Interviewer: How does a nanobody grip a surface that mixes charged helix residues, small side chains and exposed hydrophobic groups? That is the problem at this site on a bacterial DUF4242 domain-containing protein.

The target sequence is: MYIVVEHTITNPDVFFGLASRVAEAPSGINALQFFPSVSKDRAVCLWEAKSIDALKGFLEHLTAQSSRNTYYTVDSTKAMGLPSKKSAA

The starting nanobody is: QVQLQESGGGLVQAGGSLRLSCAASGTIENIILMGWYRQAPGKERELVAGIVGRDMPIYADSVKGRFTISRDNAKNTVYLQMNSLKPEDTAVYYCAVARFSSGGRPRLLAYWGQGTQVTVSS

Designer: It has to cover the greasy parts while giving the polar ones partners. Every structure and binding outcome here is a prediction, and none is a measurement. Numbering runs sequentially along each chain, without an antibody scheme.

At the start, the binder's framework forms salt bridges from Glu44 to target Arg21 and from Lys64 to target Asp13. CDR2 covers target Phe16, CDR1 reaches Ala19 and Phe34, and CDR3 stretches from the helix around Ser20 across the strands to the loop at Ser84.

Interviewer: Call the best design so far the parent sequence. Are the swaps G104H and A110S, both in CDR3, favourable for binding?

Designer: The prediction is neutral. Binder Gly104 has a backbone hydrogen bond with target Ser84, whereas histidine rests against Ser87. Ser110 keeps alanine's contact with target Ser20 and adds a hydrogen bond to its backbone. The gains and losses may cancel, and the parent sequence stays.

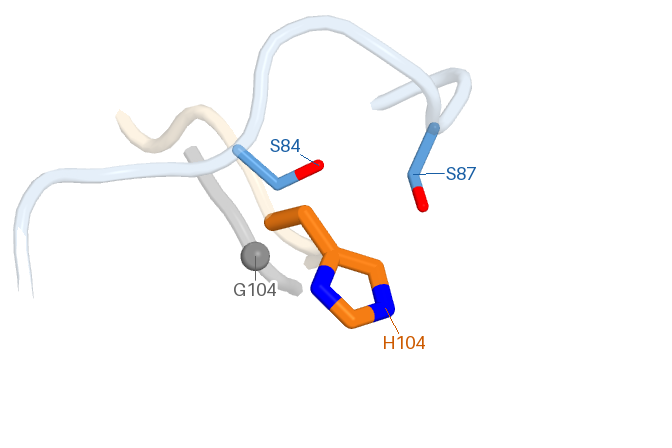
G104H near target Ser84 and Ser87, with the old side chain gray, the new one orange and target residues blue. Only one of the repeated predictions is pictured each time, with dashes for its possible hydrogen bonds; the description keeps to bonds found in a majority of the models.

Interviewer: Does I58R, in CDR2, make this a weaker binder?

Designer: Yes, much weaker in the prediction, so it is dropped. Binder Ile58 lies against target Asp13 and Phe16. Arginine could in principle pair with the aspartate, but the variant has no reliable pose. A long, charged side chain probably makes a poor cover for the phenyl ring.

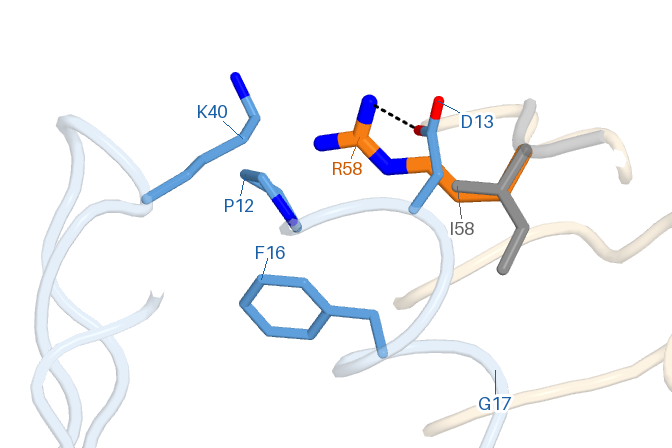
I58R with target Asp13, Phe16 and Gly17.

Interviewer: What consequence does R105K, in CDR3, have?

Designer: Essentially none for predicted binding. Binder Arg105 hydrogen-bonds to target Tyr2 and forms a salt bridge with Glu48. Lysine keeps the bridge and loses that hydrogen bond, but contacts target Leu32 and Pro83 through Lys85 and bonds backbone to backbone with Lys86. Either cation seems to serve, and arginine stays.

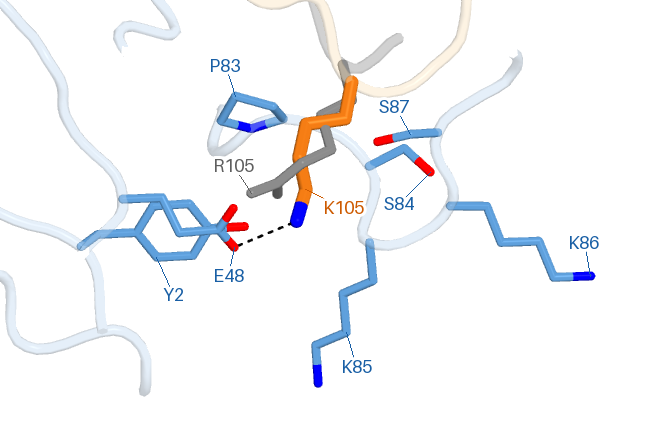
R105K with target Tyr2, Glu48 and Pro83 through Ser87.

Interviewer: For the CDR3 variant with A96V and A110P, which way does binding move?

Designer: Downward, in the prediction, and neither swap is kept. Binder Ala96 grazes target Ser20 and Ala110 sits against it, but the variant cannot be placed with confidence. Valine adds bulk, while proline restricts the backbone and removes its amide hydrogen. Either could be responsible.

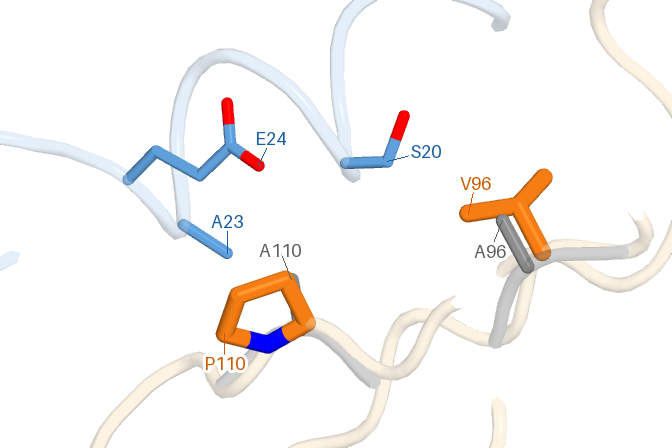
A110P and A96V with target Ser20, Ala23 and Glu24.

Interviewer: What would you expect from F100Q with P106R, also in CDR3?

Designer: Expect much weaker binding, so the parent sequence stands. Binder Phe100 covers target Leu32, Gln33 and Phe34, and Pro106 brushes Ala31 and Leu32. No dependable pose emerges. Losing an aromatic ring over a hydrophobic strand is a plausible cause, though losing proline's stiffness could also matter.

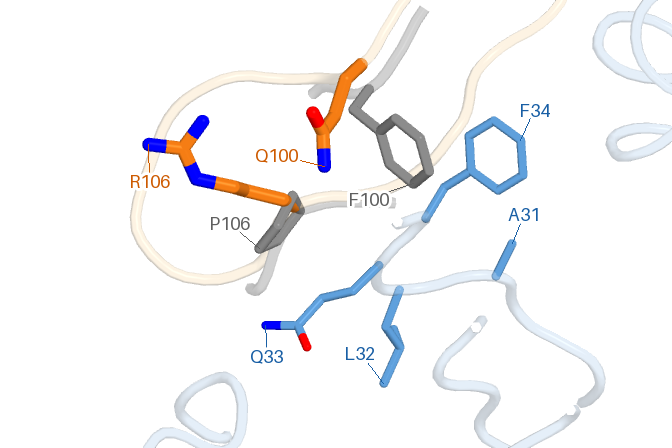
F100Q and P106R with target Ala31 through Phe34.

Interviewer: Is R107H a favourable swap?

Designer: It is predicted to neither help nor harm, and is not adopted. Binder Arg107 only skims target Asn30 and Ala31, and histidine skims just Ala31, suggesting a peripheral position. The backbone bond from binder Gly104 to target Ser84 also disappears, at no evident cost.

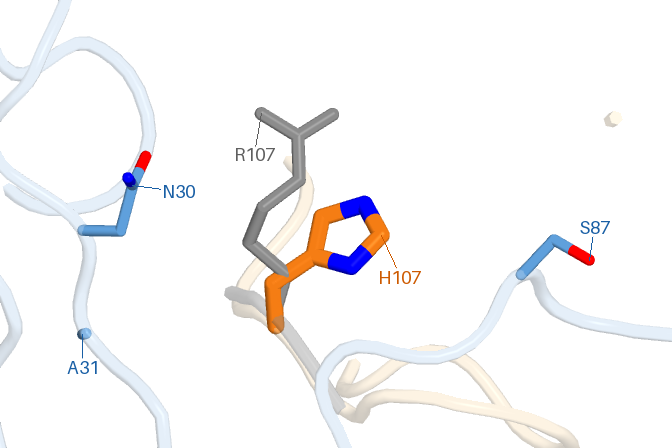
R107H with target Asn30, Ala31 and Ser87.

Interviewer: Do I32L, in CDR1, and A110I weaken the binder?

Designer: No, they are predicted to strengthen it, and this becomes the parent sequence. Binder Leu32 keeps isoleucine's contact with target Phe34 but gives up Ala19. Ile110 reaches target Ala23 as well as Ser20, plausibly filling space that alanine leaves over these small residues. Binder Leu108 gains target Ala19, while Leu33 and Ala98 loosen from it and Phe100 leaves target Gln33. The credit belongs to the pair.

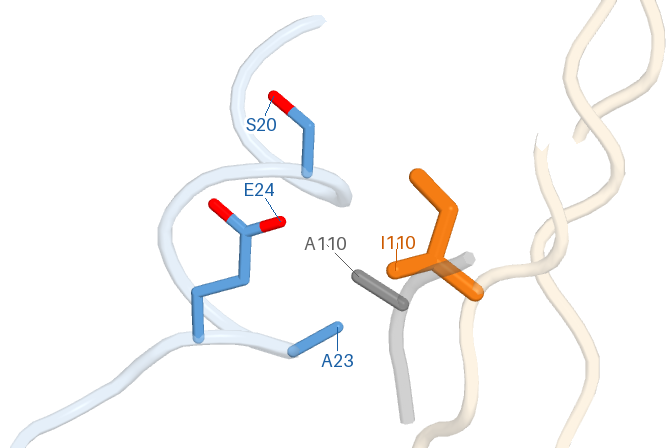
A110I with target Ser20, Ala23 and Glu24.

Interviewer: What follows from R107M together with I110F?

Designer: Predicted binding becomes far weaker, and both are discarded. Binder Arg107 hardly meets target Ala31, whereas Ile110 fits against Ser20 and Ala23. The variant's placement is uncertain. Since position 107 tolerates histidine, I suspect the phenyl ring is too large, but it is not tried alone.

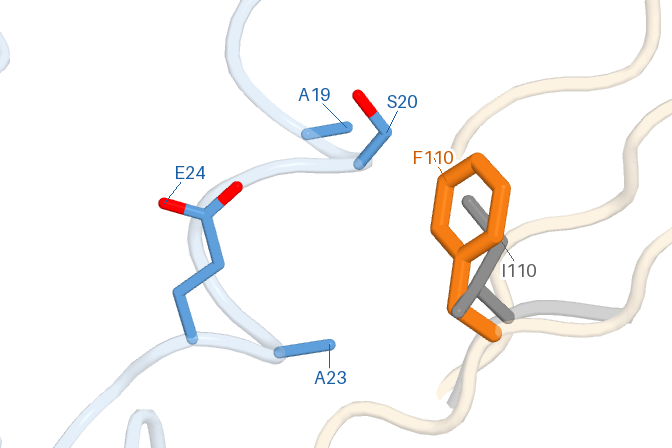
I110F with target Ala19, Ser20, Ala23 and Glu24.

Interviewer: In which direction do I58Y and A98P take binding?

Designer: Sharply downward, by prediction, so neither stays. Binder Ile58 contacts target Asp13 and Phe16, and Ala98 in CDR3 just reaches Ala19. With no trustworthy pose, I can only suggest that tyrosine crowds the helix or that proline distorts the base of the loop.

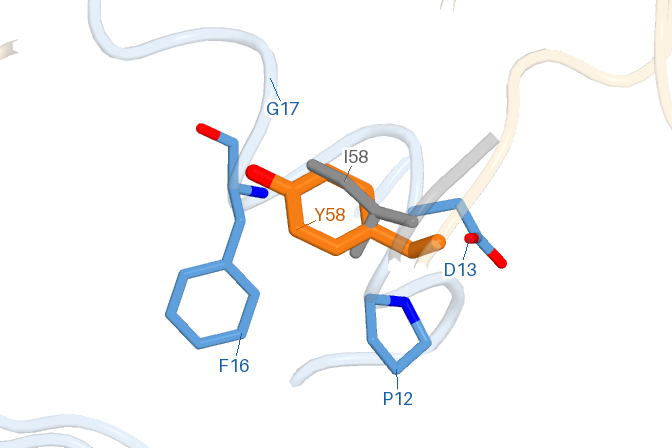
I58Y, with the variant laid onto the earlier design's pose, near target Asp13, Phe16 and Gly17.

Interviewer: What would you expect of L33A, in CDR1?

Designer: Expect much weaker binding, with no convincing pose, so leucine remains. Binder Leu33 now makes only glancing contact with target Phe16 and Ala19, which hardly explains the loss. Its side chain may support the neighbouring binder loops.

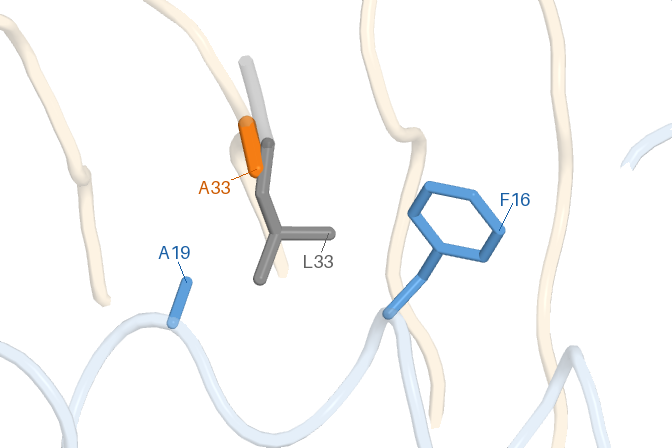
L33A with target Phe16 and Ala19.

Interviewer: Would L32K with L108F be favourable?

Designer: No, the pair is predicted to be highly unfavourable and is set aside. Binder Leu32 rests on target Phe34, and Leu108 nestles among Ala19, Val22 and Ala23. The variant finds no secure placement. A charge beside the phenyl ring or extra bulk against the helix could each account for that.

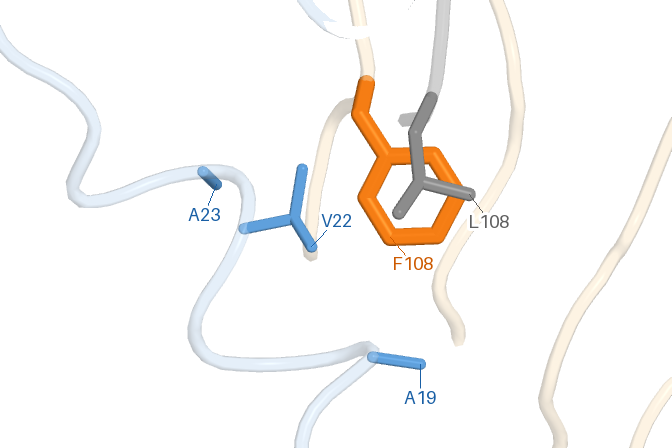
L108F with target Ala19, Val22 and Ala23.

Interviewer: Is the binder weaker with L33M and R105E?

Designer: Yes, it is predicted to be weaker, and the parent sequence holds. Binder Met33 grazes target Phe16 but no longer Ala19. Arg105 pairs with target Glu48 and, in this parent sequence, bonds to the Ser84 backbone, whereas glutamate makes no lasting contact. Binder Gly104 also loses its bond, despite gains at Phe100 and Leu108. Repulsion from target Glu48 is plausible, though methionine may contribute.

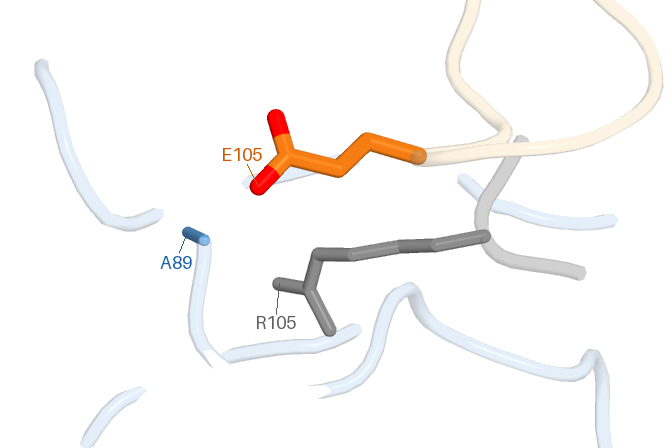
R105E, with the old binder laid onto the new pose, and target Ala89.

Interviewer: What effect do E29D, in CDR1, and P57T, in CDR2, have?

Designer: Predicted binding is about unchanged, and neither is carried forward. Neither acid at binder position 29 engages the target steadily, and proline and threonine at 57 both merely brush target Asp13. There seems little interaction to gain or lose.

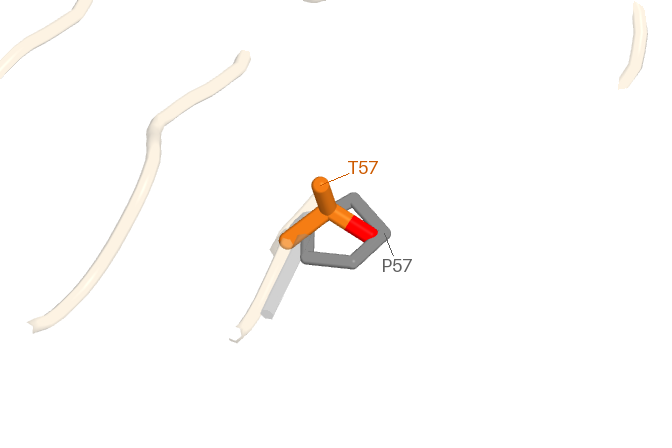
P57T, with no target residue close enough to be drawn.

Interviewer: Which way does binding go with L32I and S102A?

Designer: Down, in the prediction, so both are left behind. Returning binder position 32 to isoleucine reduces firm contact with target Phe34 to a light touch. Ala102 in CDR3 loses serine's faint contact with target Ala88. Leucine may reach the ring better in this background, but the second swap leaves doubt.

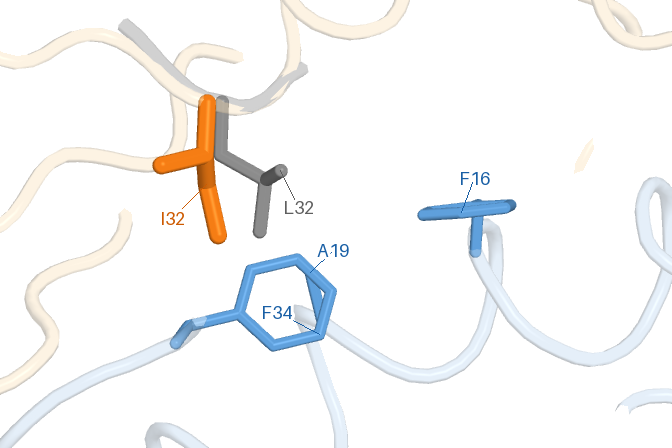
L32I with target Phe16, Ala19 and Phe34.

Interviewer: And your expectation for I58F?

Designer: Expect far weaker binding, so isoleucine stays. Binder Phe58 keeps target Asp13 and Phe16 and adds Gly17, and binder Pro57 and Arg105 gain contacts too. However, binder Glu44 loses its salt bridge with target Arg21, and Leu108 leaves target Ala19. The ring may shift the whole binder. Together with the arginine and tyrosine variants, this suggests little room for anything larger than isoleucine.

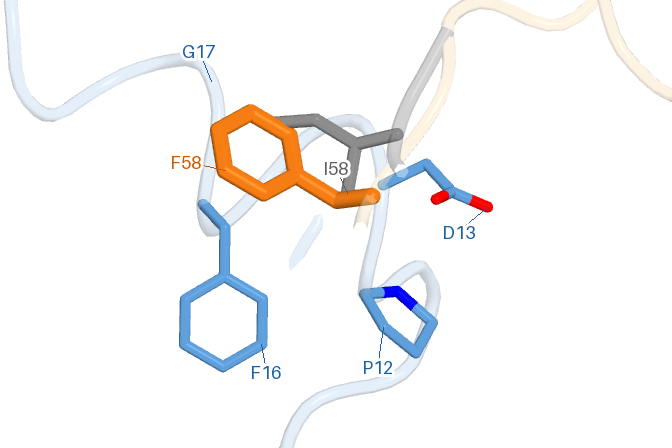
I58F with target Asp13, Phe16 and Gly17.

Interviewer: Is L33I with V52I, in CDR2, a favourable change?

Designer: No, it is strongly unfavourable in the prediction and is not retained. Binder position 33 still grazes target Phe16 and Ala19, and position 52 still lies against Phe16. The contacts do not explain the drop. Altered branching or added bulk might disturb the binder's own packing.

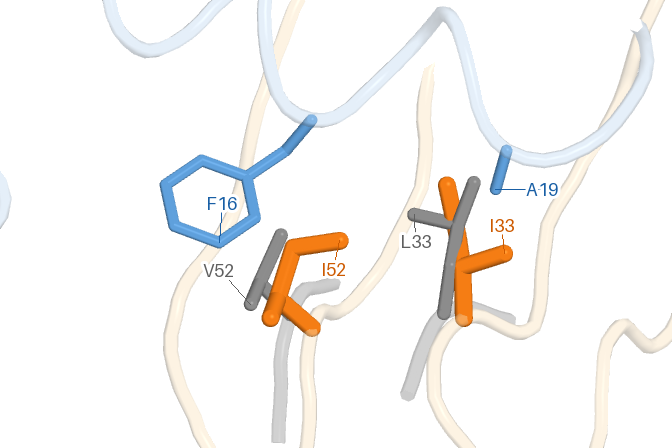
L33I and V52I with target Phe16 and Ala19.

Interviewer: Does F100W weaken binding?

Designer: No, predicted binding is stronger, and this variant becomes the parent sequence. Binder Phe100 covers target Leu32 and Phe34, while tryptophan spans Ala31 and Phe34, and binder Arg105 picks up target Leu32. This swap acts alone, and the broader ring probably covers the exposed strand more effectively.

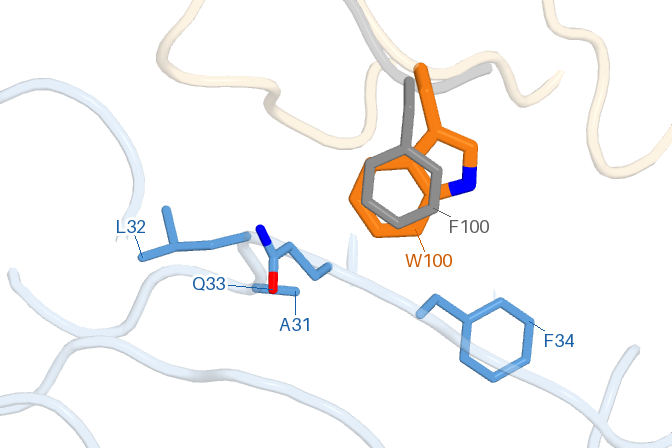
F100W with target Ala31 through Phe34.

Interviewer: What do G104S and R105W do to binding?

Designer: Very little, by prediction, so the parent sequence stays. Binder Ser104 preserves the backbone bond with target Ser84 and adds a side-chain bond. Trp105 gives up arginine's salt bridge with target Glu48 and hydrogen bond to Ser84, and lies against Tyr2, Leu32, Glu48 and Pro83 through Lys85. Binder Trp100 and Pro106 gain contacts too. Extra packing may just offset the lost charge pair.

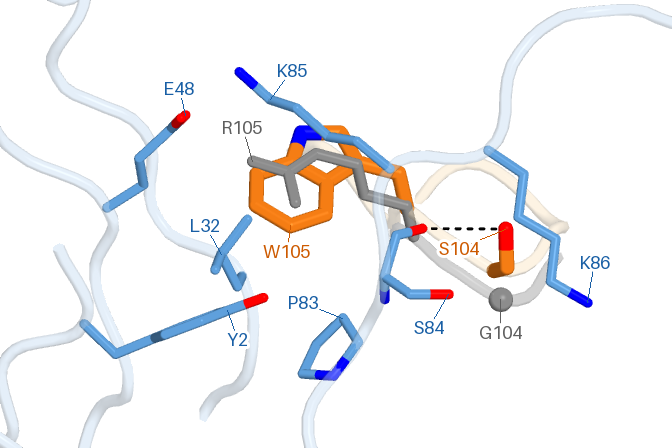
R105W and G104S with target Tyr2, Leu32, Glu48 and Pro83 through Lys86.

Interviewer: For R54D, in CDR2, with R105Y, what is the direction?

Designer: Upward: predicted binding improves, and both swaps are kept. Binder position 54 has no steady target contact before or after. Tyr105 replaces arginine's salt bridge with hydrogen bonds to target Tyr2 and Glu48, while its ring meets Leu32 and Pro83 through Lys85. Binder Trp100 and Pro106 gain target Leu32, and Pro106 also Pro83, though Gly104 loses its backbone bond. Tyrosine's combination of ring and hydroxyl is the likely reason, but Asp54 could act indirectly.

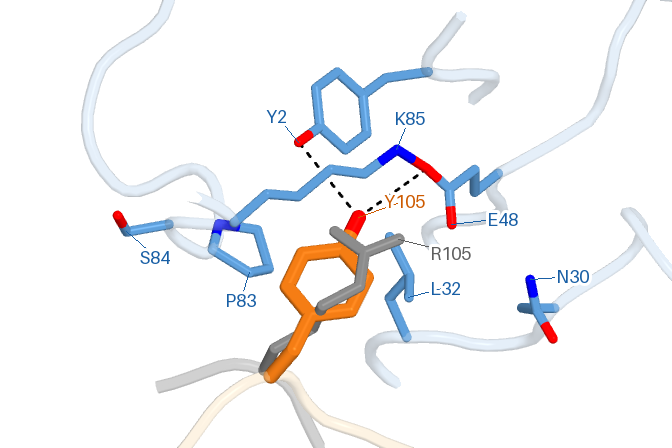
R105Y with target Tyr2, Leu32, Glu48 and Pro83 through Lys85.

Interviewer: Which design comes out best overall?

Designer: The one carrying I32L, R54D, F100W, R105Y and A110I. It is predicted to bind far better than the start, with a confidently modelled interface.

Its sequence is: QVQLQESGGGLVQAGGSLRLSCAASGTIENILLMGWYRQAPGKERELVAGIVGDDMPIYADSVKGRFTISRDNAKNTVYLQMNSLKPEDTAVYYCAVARWSSGGYPRLLIYWGQGTQVTVSS

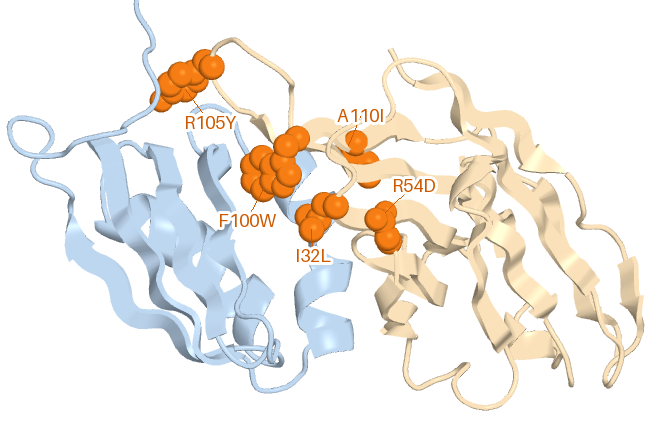
The whole final complex, with the target pale blue, the binder pale orange and side chains that differ from the start as orange spheres.

Interviewer: So what does this target want from a binder?

Designer: Over the strands, the predictions favour aromatic cover: tryptophan at binder position 100 against target Ala31, Leu32 and Phe34, with Leu32 of the binder alongside. At 105 they favour tyrosine, which both packs and hydrogen-bonds to target Tyr2 and Glu48.

Along the helix, they favour medium aliphatic side chains: binder Val52 and Ile58 at target Phe16, and Leu108 and Ile110 over the stretch from Ala19 to Glu24. Binder Leu33 is best preserved despite its light contact. The framework supplies salt bridges from Glu44 and Lys64 and hydrogen bonds from Tyr37 and Trp112, though no swap probes these.

The predictions argue most clearly against a larger residue at binder position 58 or alanine at 33. With less certainty, because those swaps come in pairs, they also discourage rings at 108 or 110, proline at 98 or 110, lysine at 32, glutamine at 100 and an acid at 105.